# Reshaping a minibinder for a Hoeflea olei surface antigen domain-containing protein

Target sequence: MSALTIDDSTTGAITPLSADSEIQSDSTVIRDLVGALGQAGMAEPQPWSNTLTGSAGVIGGVTAVADGARACRQFRTTRHSYDGVGMFEGRVCQRPDGGWDLLNFDRIGA

Starting binder: MSEAKKLLLEGEELSSKIYKILKKNKKFSKEIIEEFRSLNREFAKFFYENIKLIFGGEKSEDEKKIIKELKKYRKEYRKFLKKVKKIAKKLKQ

In silico complex, binder last:
Amino acid sequence: MSALTIDDSTTGAITPLSADSEIQSDSTVIRDLVGALGQAGMAEPQPWSNTLTGSAGVIGGVTAVADGARACRQFRTTRHSYDGVGMFEGRVCQRPDGGWDLLNFDRIGA
Amino acid sequence: MSEAKKLLLEGEELSSKIYKILKKNKKFSKEIIEEFRSLNREFAKFFYENIKLIFGGEKSEDEKKIIKELKKYRKEYRKFLKKVKKIAKKLKQ
Repeated sequence: MSALTIDDSTTGAITPLSADSEIQSDSTVIRDLVGALGQAGMAEPQPWSNTLTGSAGVIGGVTAVADGARACRQFRTTRHSYDGVGMFEGRVCQRPDGGWDLLNFDRIGA
Repeated sequence: MSEAKKLLLEGEELSSKIYKILKKNKKFSKEIIEEFRSLNREFAKFFYENIKLIFGGEKSEDEKKIIKELKKYRKEYRKFLKKVKKIAKKLKQ
């Protein structure tokens, strides 16, 4: 349970809304956006928002990288959220079926 | 739009300070947490809607309006920071 979570449920072992849950939700939006970018889009800042969490940010610094046989993209994004503003980095790699896996999504220090 | 970027950074820093205070003390009310979340959501929406103007460097009639709104958010975050500091002091007592 994160410090900013409000838990209106009384059912015990449920998964309440938390900072980690919101980060995971935001990371899914970001993964899909980064994966869908064309070459021109990778060179430009890309805004995102998530109505489920109320978060928003700007993806930048998207670069193509190879991870073995997989086509991958390294990125950084700001994230404006209930936690305030942070900077995150991550990597997405393409699956054989054309979808994308998010390998990591980590807050980077000041 | 150098002033807009500076104001954006100030708002971000203020929000981070508030978050740290709220995180340190579990006794903050549900209402205070929701007030913070609402303000952050409004700021995030404003940021998303205006990102191209803020980071694009373009001059426009909208620049003055964006700066005015960013100053409003800075004022609201400063006001909220004072409020949570006051509450945190009472909770220690």

All structures and binding effects described here are computed, not measured.

## Tyr19Trp, Tyr48Arg and Phe55Tyr

These swaps alter the first two helices of the starting binder, whose position on the target is uncertain. Do they compromise recognition?

No, predicted recognition improves greatly, and this mutant becomes the incumbent. Trp19 rests on target Ser2, Leu4, Arg107 and Ala110, and Tyr55 on target Val58. Arg48 lies against target Gly54 and Ala56, hydrogen-bonding to the Gly54 backbone. A broader ring and a long hydrogen-bond donor may anchor the binder together.

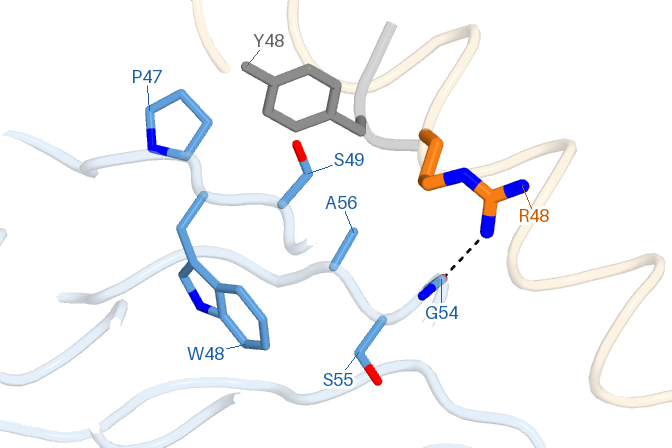
Tyr48Arg near target Gly54 and Ala56, with the old side chain gray, the new one orange and target residues blue. Dashes in these pictures mark polar contacts in a single prediction; the text goes by what most predictions agree on, which may be fewer bonds.

## Ser15Leu, Asn40Ser and Phe47Ile

Binder Ser15 and Asn40 hydrogen-bond to the backbone of target Val85 and Tyr82, respectively. Phe47 covers target Ala56, Gly57, Val58 and His80. Does this mutant outperform the incumbent?

No, it is predicted to bind far worse and has no reliable placement. Leucine cannot make serine's side-chain bond, serine may fall short of asparagine's reach, and isoleucine lacks a flat ring.

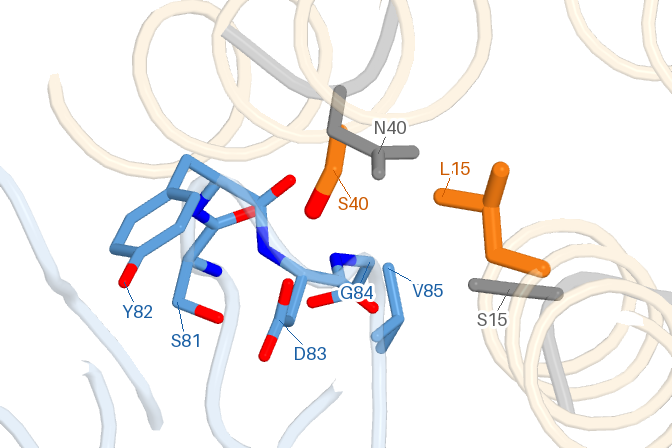
Asn40Ser and Ser15Leu, overlaid on the earlier pose, near target Tyr82 and Val85.

## Leu22Thr, Arg37Tyr and Tyr55Arg

Binder Leu22 touches target Leu4, and Tyr55 meets target Val58. Arg37 forms a salt bridge with target Asp83 and bonds to the target's Leu4 backbone. Could these swaps tighten the hold?

No, the predicted hold is much looser, with no dependable pose. Tyrosine cannot replace the salt bridge, and the other swaps probably weaken nonpolar packing.

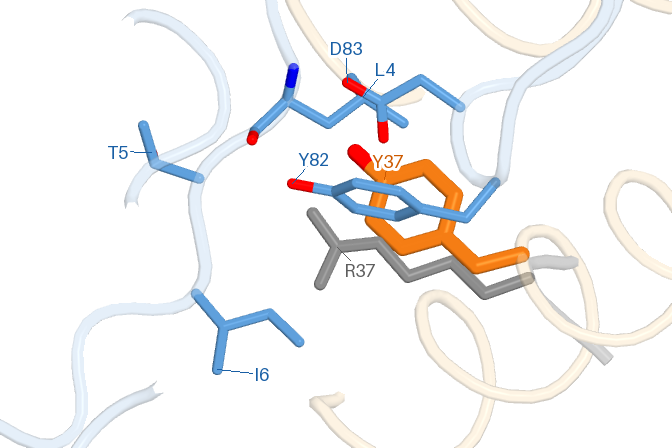
Arg37Tyr, overlaid on the earlier pose, near target Leu4 and Asp83.

## Ile33Val, Phe43Val and Tyr55Ser

On the binder's second helix, Ile33 contacts target Ile6, Phe43 target His80 and Val85, and Tyr55 target Val58. Does this mutant bind better?

No, predicted binding is far worse, and its placement is uncertain. Every swap shrinks a side chain, probably leaving too little surface to bury.

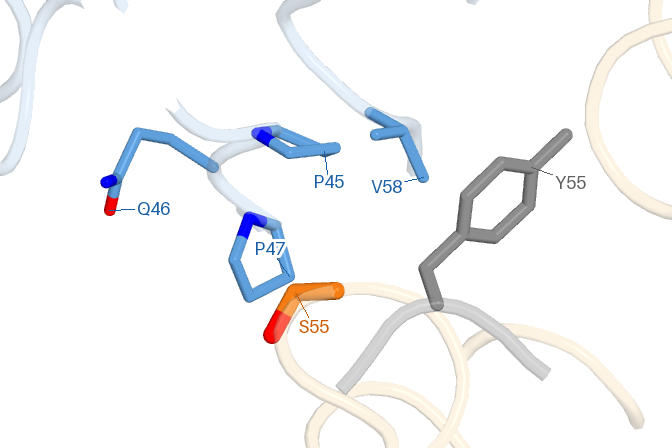
Tyr55Ser near target Pro47 and Val58.

## Phe36Tyr, Arg37Asn and Tyr55Arg

Binder Phe36 lies against target Leu4 and Asp83, Arg37 pairs with that aspartate, and Tyr55 touches target Val58. Do these swaps compromise recognition?

Yes, predicted recognition suffers severely, and no clear pose emerges. Short, neutral asparagine cannot form the salt bridge, though either accompanying swap could also matter.

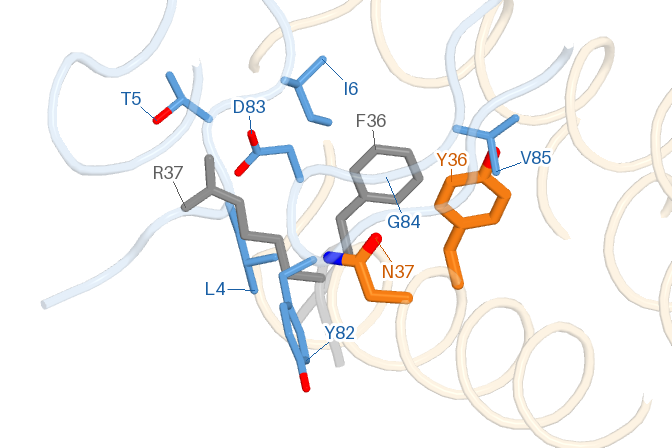
Arg37Asn and Phe36Tyr near target Leu4 and Asp83.

## Lys23Arg, Glu34Arg and Phe36Val

Binder Lys23 bonds to the backbone of target Met1, Glu34 grazes target Ile6, and Phe36 meets target Leu4 and Asp83. Does this mutant outperform the incumbent?

No, it underperforms badly in the prediction and finds no settled position. Losing the ring at 36 is a plausible cause, as is reversing the charge at 34.

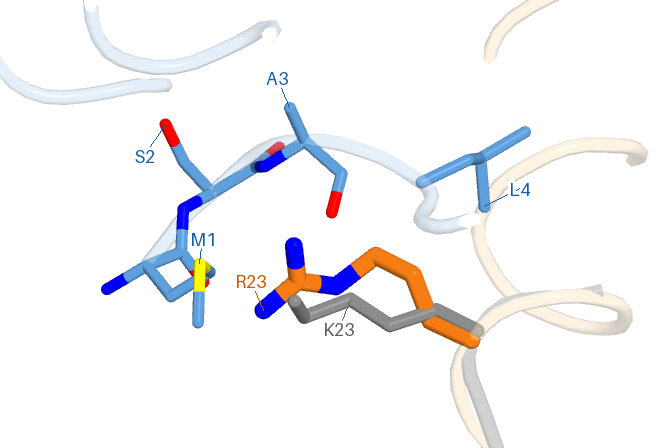
Lys23Arg, overlaid on the earlier pose, near target Met1 and Ser2.

## Gly11Ala, Trp19Tyr and Tyr55Phe

Binder Gly11 has no lasting target contact. Trp19 spans target Ser2, Leu4, Arg107 and Ala110, while Tyr55 touches target Val58. Could these swaps tighten the hold?

No, the modelled hold is looser. Ala11 stays clear, and Phe55 still meets target Val58. Tyr19 bonds to the target's Ser2 backbone but loses Ala110, suggesting that tryptophan's breadth helps. A pose survives with both starting aromatics restored, hinting that Arg48 helps position the binder.

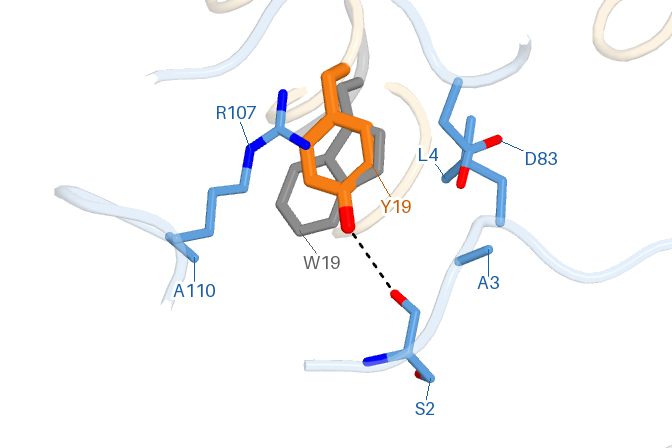
Trp19Tyr near target Ser2, Leu4, Arg107 and Ala110.

## Arg41Ile, Ala44Gly and Tyr55Trp

Binder Arg41, Ala44 and Tyr55 rest on target Tyr82, His80 and Val58, respectively. Does the binder do better with these swaps?

No, predicted binding is much worse. The pose shifts, and Trp55 adds target Pro45 and Pro47, but Ile41 and Gly44 only skim their partners, and Ser15 loses its backbone bond. Those losses may outweigh the larger ring.

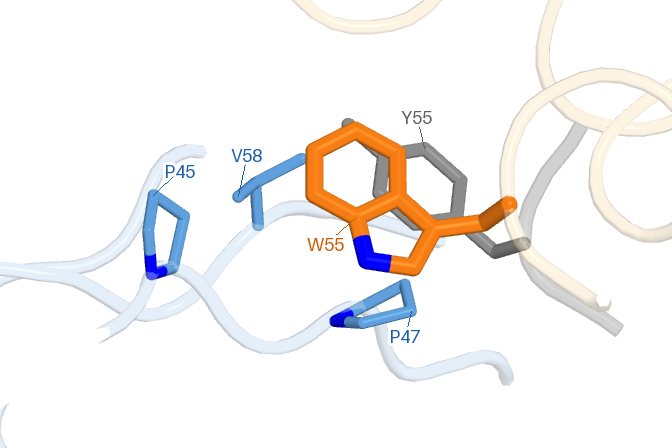
Tyr55Trp near target Pro45, Pro47 and Val58, with the old binder overlaid on the new pose.

## Lys30Tyr, Ala44Leu and Arg48Phe

Binder Lys30 touches target Ile6, Ala44 meets target His80, and Arg48 bonds to the target's Gly54 backbone. Do these swaps compromise recognition?

Yes, predicted recognition falls sharply. In a shifted pose, Tyr30 loses contact, Leu44 spreads onto target Ser81 and Tyr82, and Phe48 meets target Ser49 and Ala56 without a hydrogen bond. The lost bond and added bulk may unseat the helix.

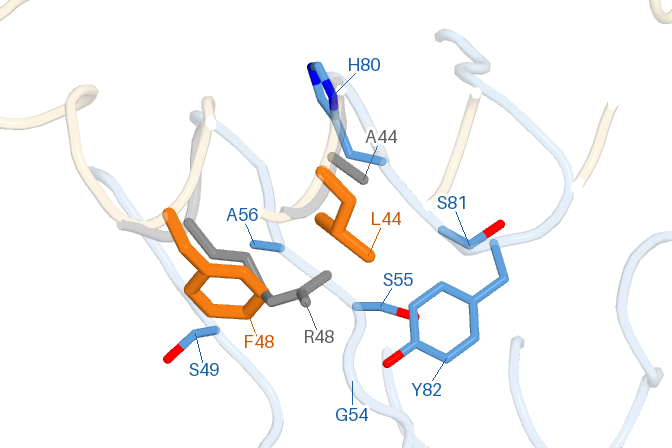
Arg48Phe and Ala44Leu near target Gly54, Ala56 and His80.

## Ser16Met, Glu61Lys and Tyr77Asn

Binder Ser16 brushes target Val85, Gly86 and Arg107. Glu61, in a loop, and Tyr77, in the third helix, make no steady target contact. Does this mutant outperform the incumbent?

Yes, it is predicted to bind better and becomes the incumbent. Met16 settles onto target Val85 and Gly86, while Lys61 and Asn77 stay clear. The pose shifts: Glu12 gains a hydrogen bond to target His80 and Lys30 reaches target Ile14, though Phe43 loses its contacts. Flexible, nonpolar methionine plausibly fills space that serine left open, but the distant swaps may contribute.

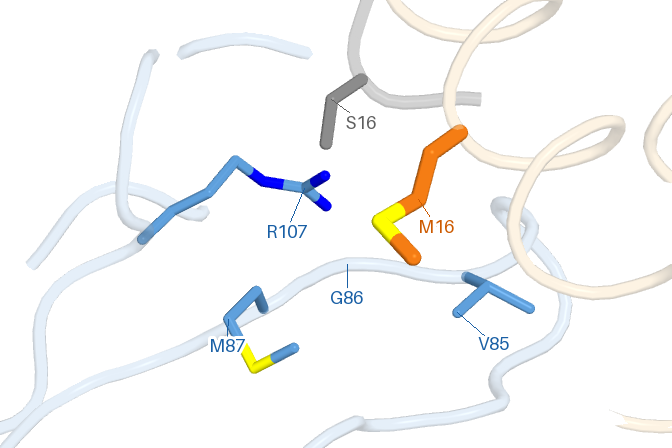
Ser16Met near target Val85 and Gly86.

## Ser15Asn, Ile51Gly and Lys52Asn

Binder Ser15 bonds to the target's Val85 backbone. Ile51 and Lys52 touch target Pro47, with Ile51 also on Val58. Could these swaps tighten the hold?

No, a looser hold is predicted. Although the pose shifts, Asn15 keeps the bond and Asn52 its contact. Gly51 hardly reaches target Pro47, so lost hydrophobic packing seems the likeliest cost.

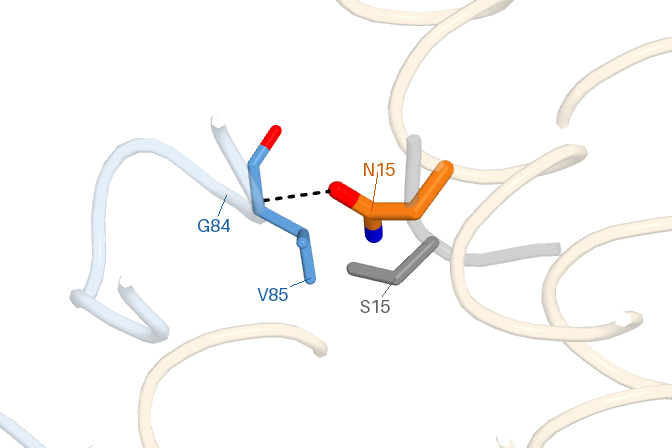
Ser15Asn near target Gly84 and Val85.

## Arg37Lys, Arg48Lys and Tyr55Arg

In the incumbent, Arg37 pairs with target Asp83, Arg48 lies on target Thr51 and Gly54, and Tyr55 covers target Pro45, Pro47 and Val58. Does this mutant bind better?

No, computed binding is far worse, without a trustworthy pose. Lysine keeps arginine's charge but lacks its broad, flat tip, and a charge at 55 probably suits that nonpolar patch poorly.

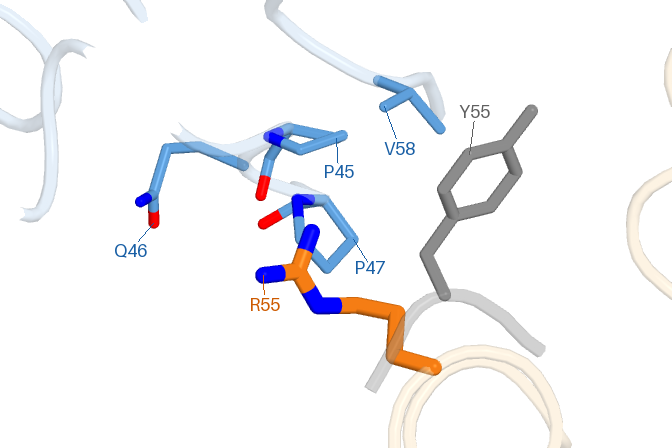
Tyr55Arg, overlaid on the earlier pose, near target Pro45, Pro47 and Val58.

## Met16Phe, Trp19His and Tyr73Trp

Binder Met16 sits on target Val85 and Gly86, and Trp19 on target Arg107 and Ala110. Tyr73 grazes target His80 and Val85. Do these swaps compromise recognition?

Yes, predicted recognition is heavily compromised. Phe16 keeps methionine's partners and Trp73 makes fuller contact, but His19 trades tryptophan's partners for target Leu4. Again, a smaller ring at 19 may be costly.

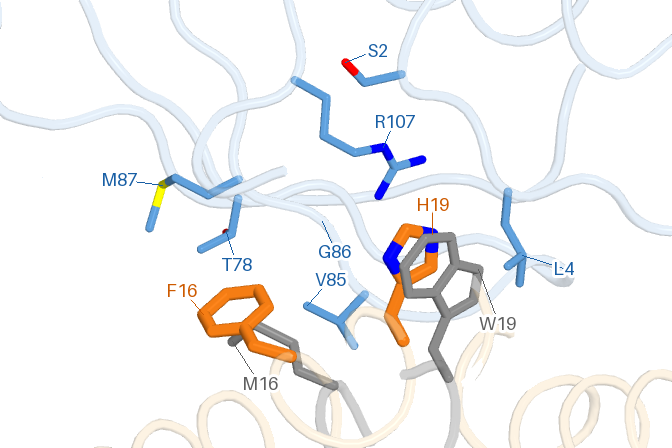
Trp19His and Met16Phe near target Leu4, Val85, Gly86 and Arg107.

## Ser15Ala, Lys26Gln and Arg41Ser

Binder Ser15 bonds to the target's Val85 backbone, Arg41 leans on target Tyr82, and loop residue Lys26 has no steady partner. Does this mutant outperform the incumbent?

No, it is predicted to underperform. Gln26 stays clear, Ala15 touches target Val85 without bonding, and Ser41 scarcely reaches target Tyr82. Either loss could explain the decline.

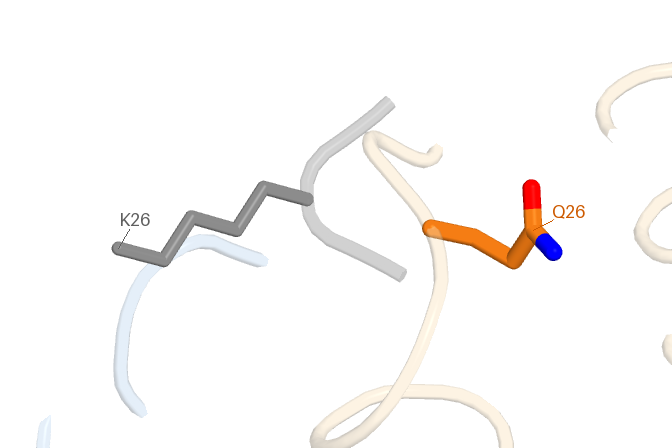
Lys26Gln, with the old binder overlaid on the new pose and no target residue near enough to draw.

## Glu12Leu, Lys23Tyr and Phe36Asn

Binder Glu12 hydrogen-bonds to target His80, Phe36 covers target Asp83 and Gly84, and Lys23 now lacks a steady partner. Could these swaps tighten the hold?

No, the predicted hold is far looser, and placement becomes uncertain. Leucine cannot bond to histidine and asparagine offers little packing surface, so both probably hurt.

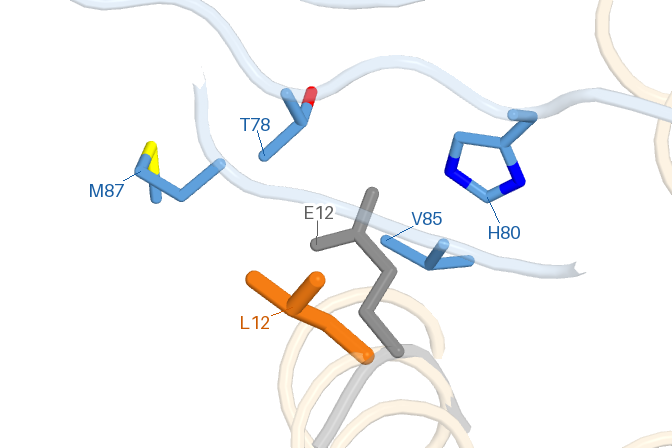
Glu12Leu, overlaid on the earlier pose, near target His80 and Val85.

## Lys26Ser, Phe36Tyr and Arg37Trp

Binder Lys26 makes no regular target contact, Phe36 rests on target Asp83 and Gly84, and Arg37 forms the neighbouring salt bridge. Does this mutant bind better?

No, much worse binding is predicted. The pose shifts, neither Ser26 nor Tyr36 holds a contact, and Trp37 touches target Asp83 without pairing charges. Losing the bridge probably matters, and Ser15's backbone bond disappears too.

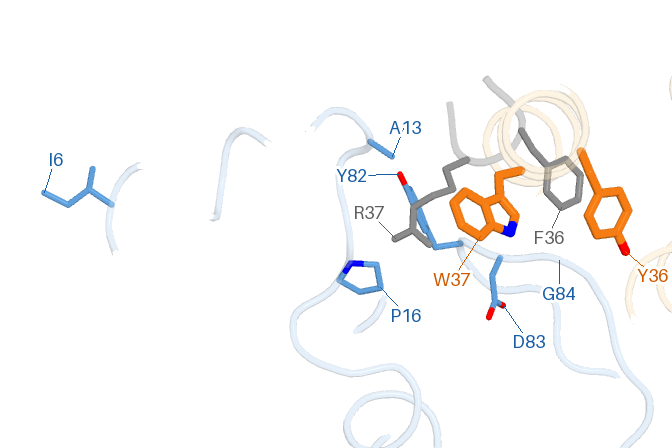
Arg37Trp and Phe36Tyr near target Asp83 and Gly84.

## Glu12Asp, Glu34Asn and Lys52Ala

Binder Glu12 bonds to target His80, Glu34 skims target Ile14, and Lys52 touches target Pro47. Do these swaps compromise recognition?

Yes, predicted recognition drops steeply. Asp12 keeps the bond, Asn34 and Lys30 lose target Ile14, and Ala52 only brushes target Pro47. These modest changes do not readily explain so large a drop.

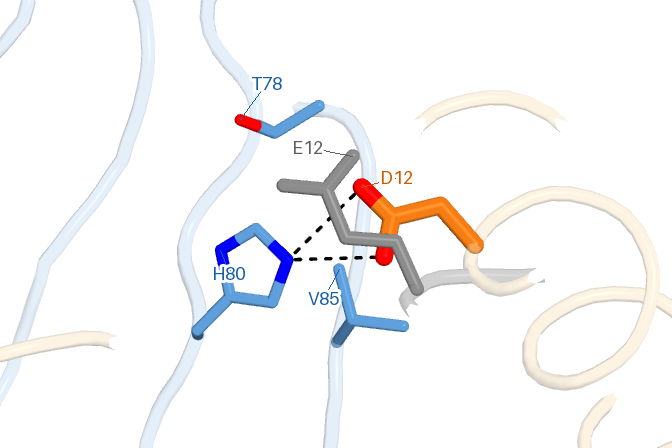
Glu12Asp near target His80 and Val85.

## What this target wants

The best design carries Ser16Met, Tyr19Trp, Tyr48Arg, Phe55Tyr, Glu61Lys and Tyr77Asn, and is predicted to bind far better than the start.

Final binder: MSEAKKLLLEGEELSMKIWKILKKNKKFSKEIIEEFRSLNREFAKFFRENIKLIYGGEKSKDEKKIIKELKKYRKENRKFLKKVKKIAKKLKQ

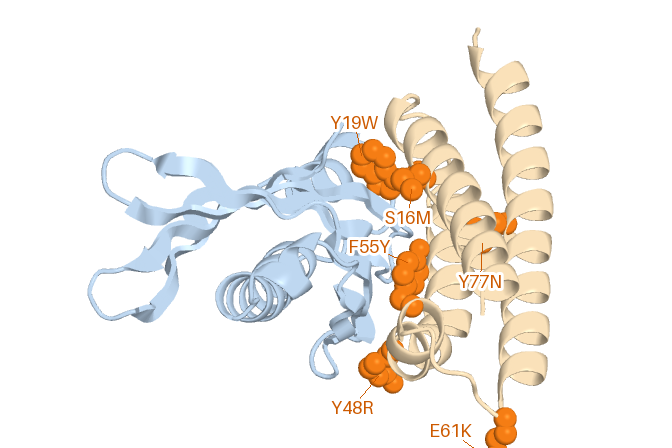
The final complex, with the target pale blue, the binder pale orange and side chains changed from the start as orange spheres.

Because swaps came in groups, each position's preference is an inference. Around target His80 to Gly86, the predictions favor polar partners: Glu12 for the histidine, Arg37 for Asp83, and Ser15 and Asn40 for the backbone. They also favor packing there from flexible Met16, aromatic Phe36 and Phe47, long Arg41 and compact Ala44.

Elsewhere, they favor Trp19's broad ring against target Arg107 and Ala110, Arg48's reach toward target Gly54, and Ile51, Lys52 and Tyr55 over the nonpolar patch around target Pro47. They argue against shrinking these packing residues, replacing the salt-bridging arginine, or putting a charge at binder position 55.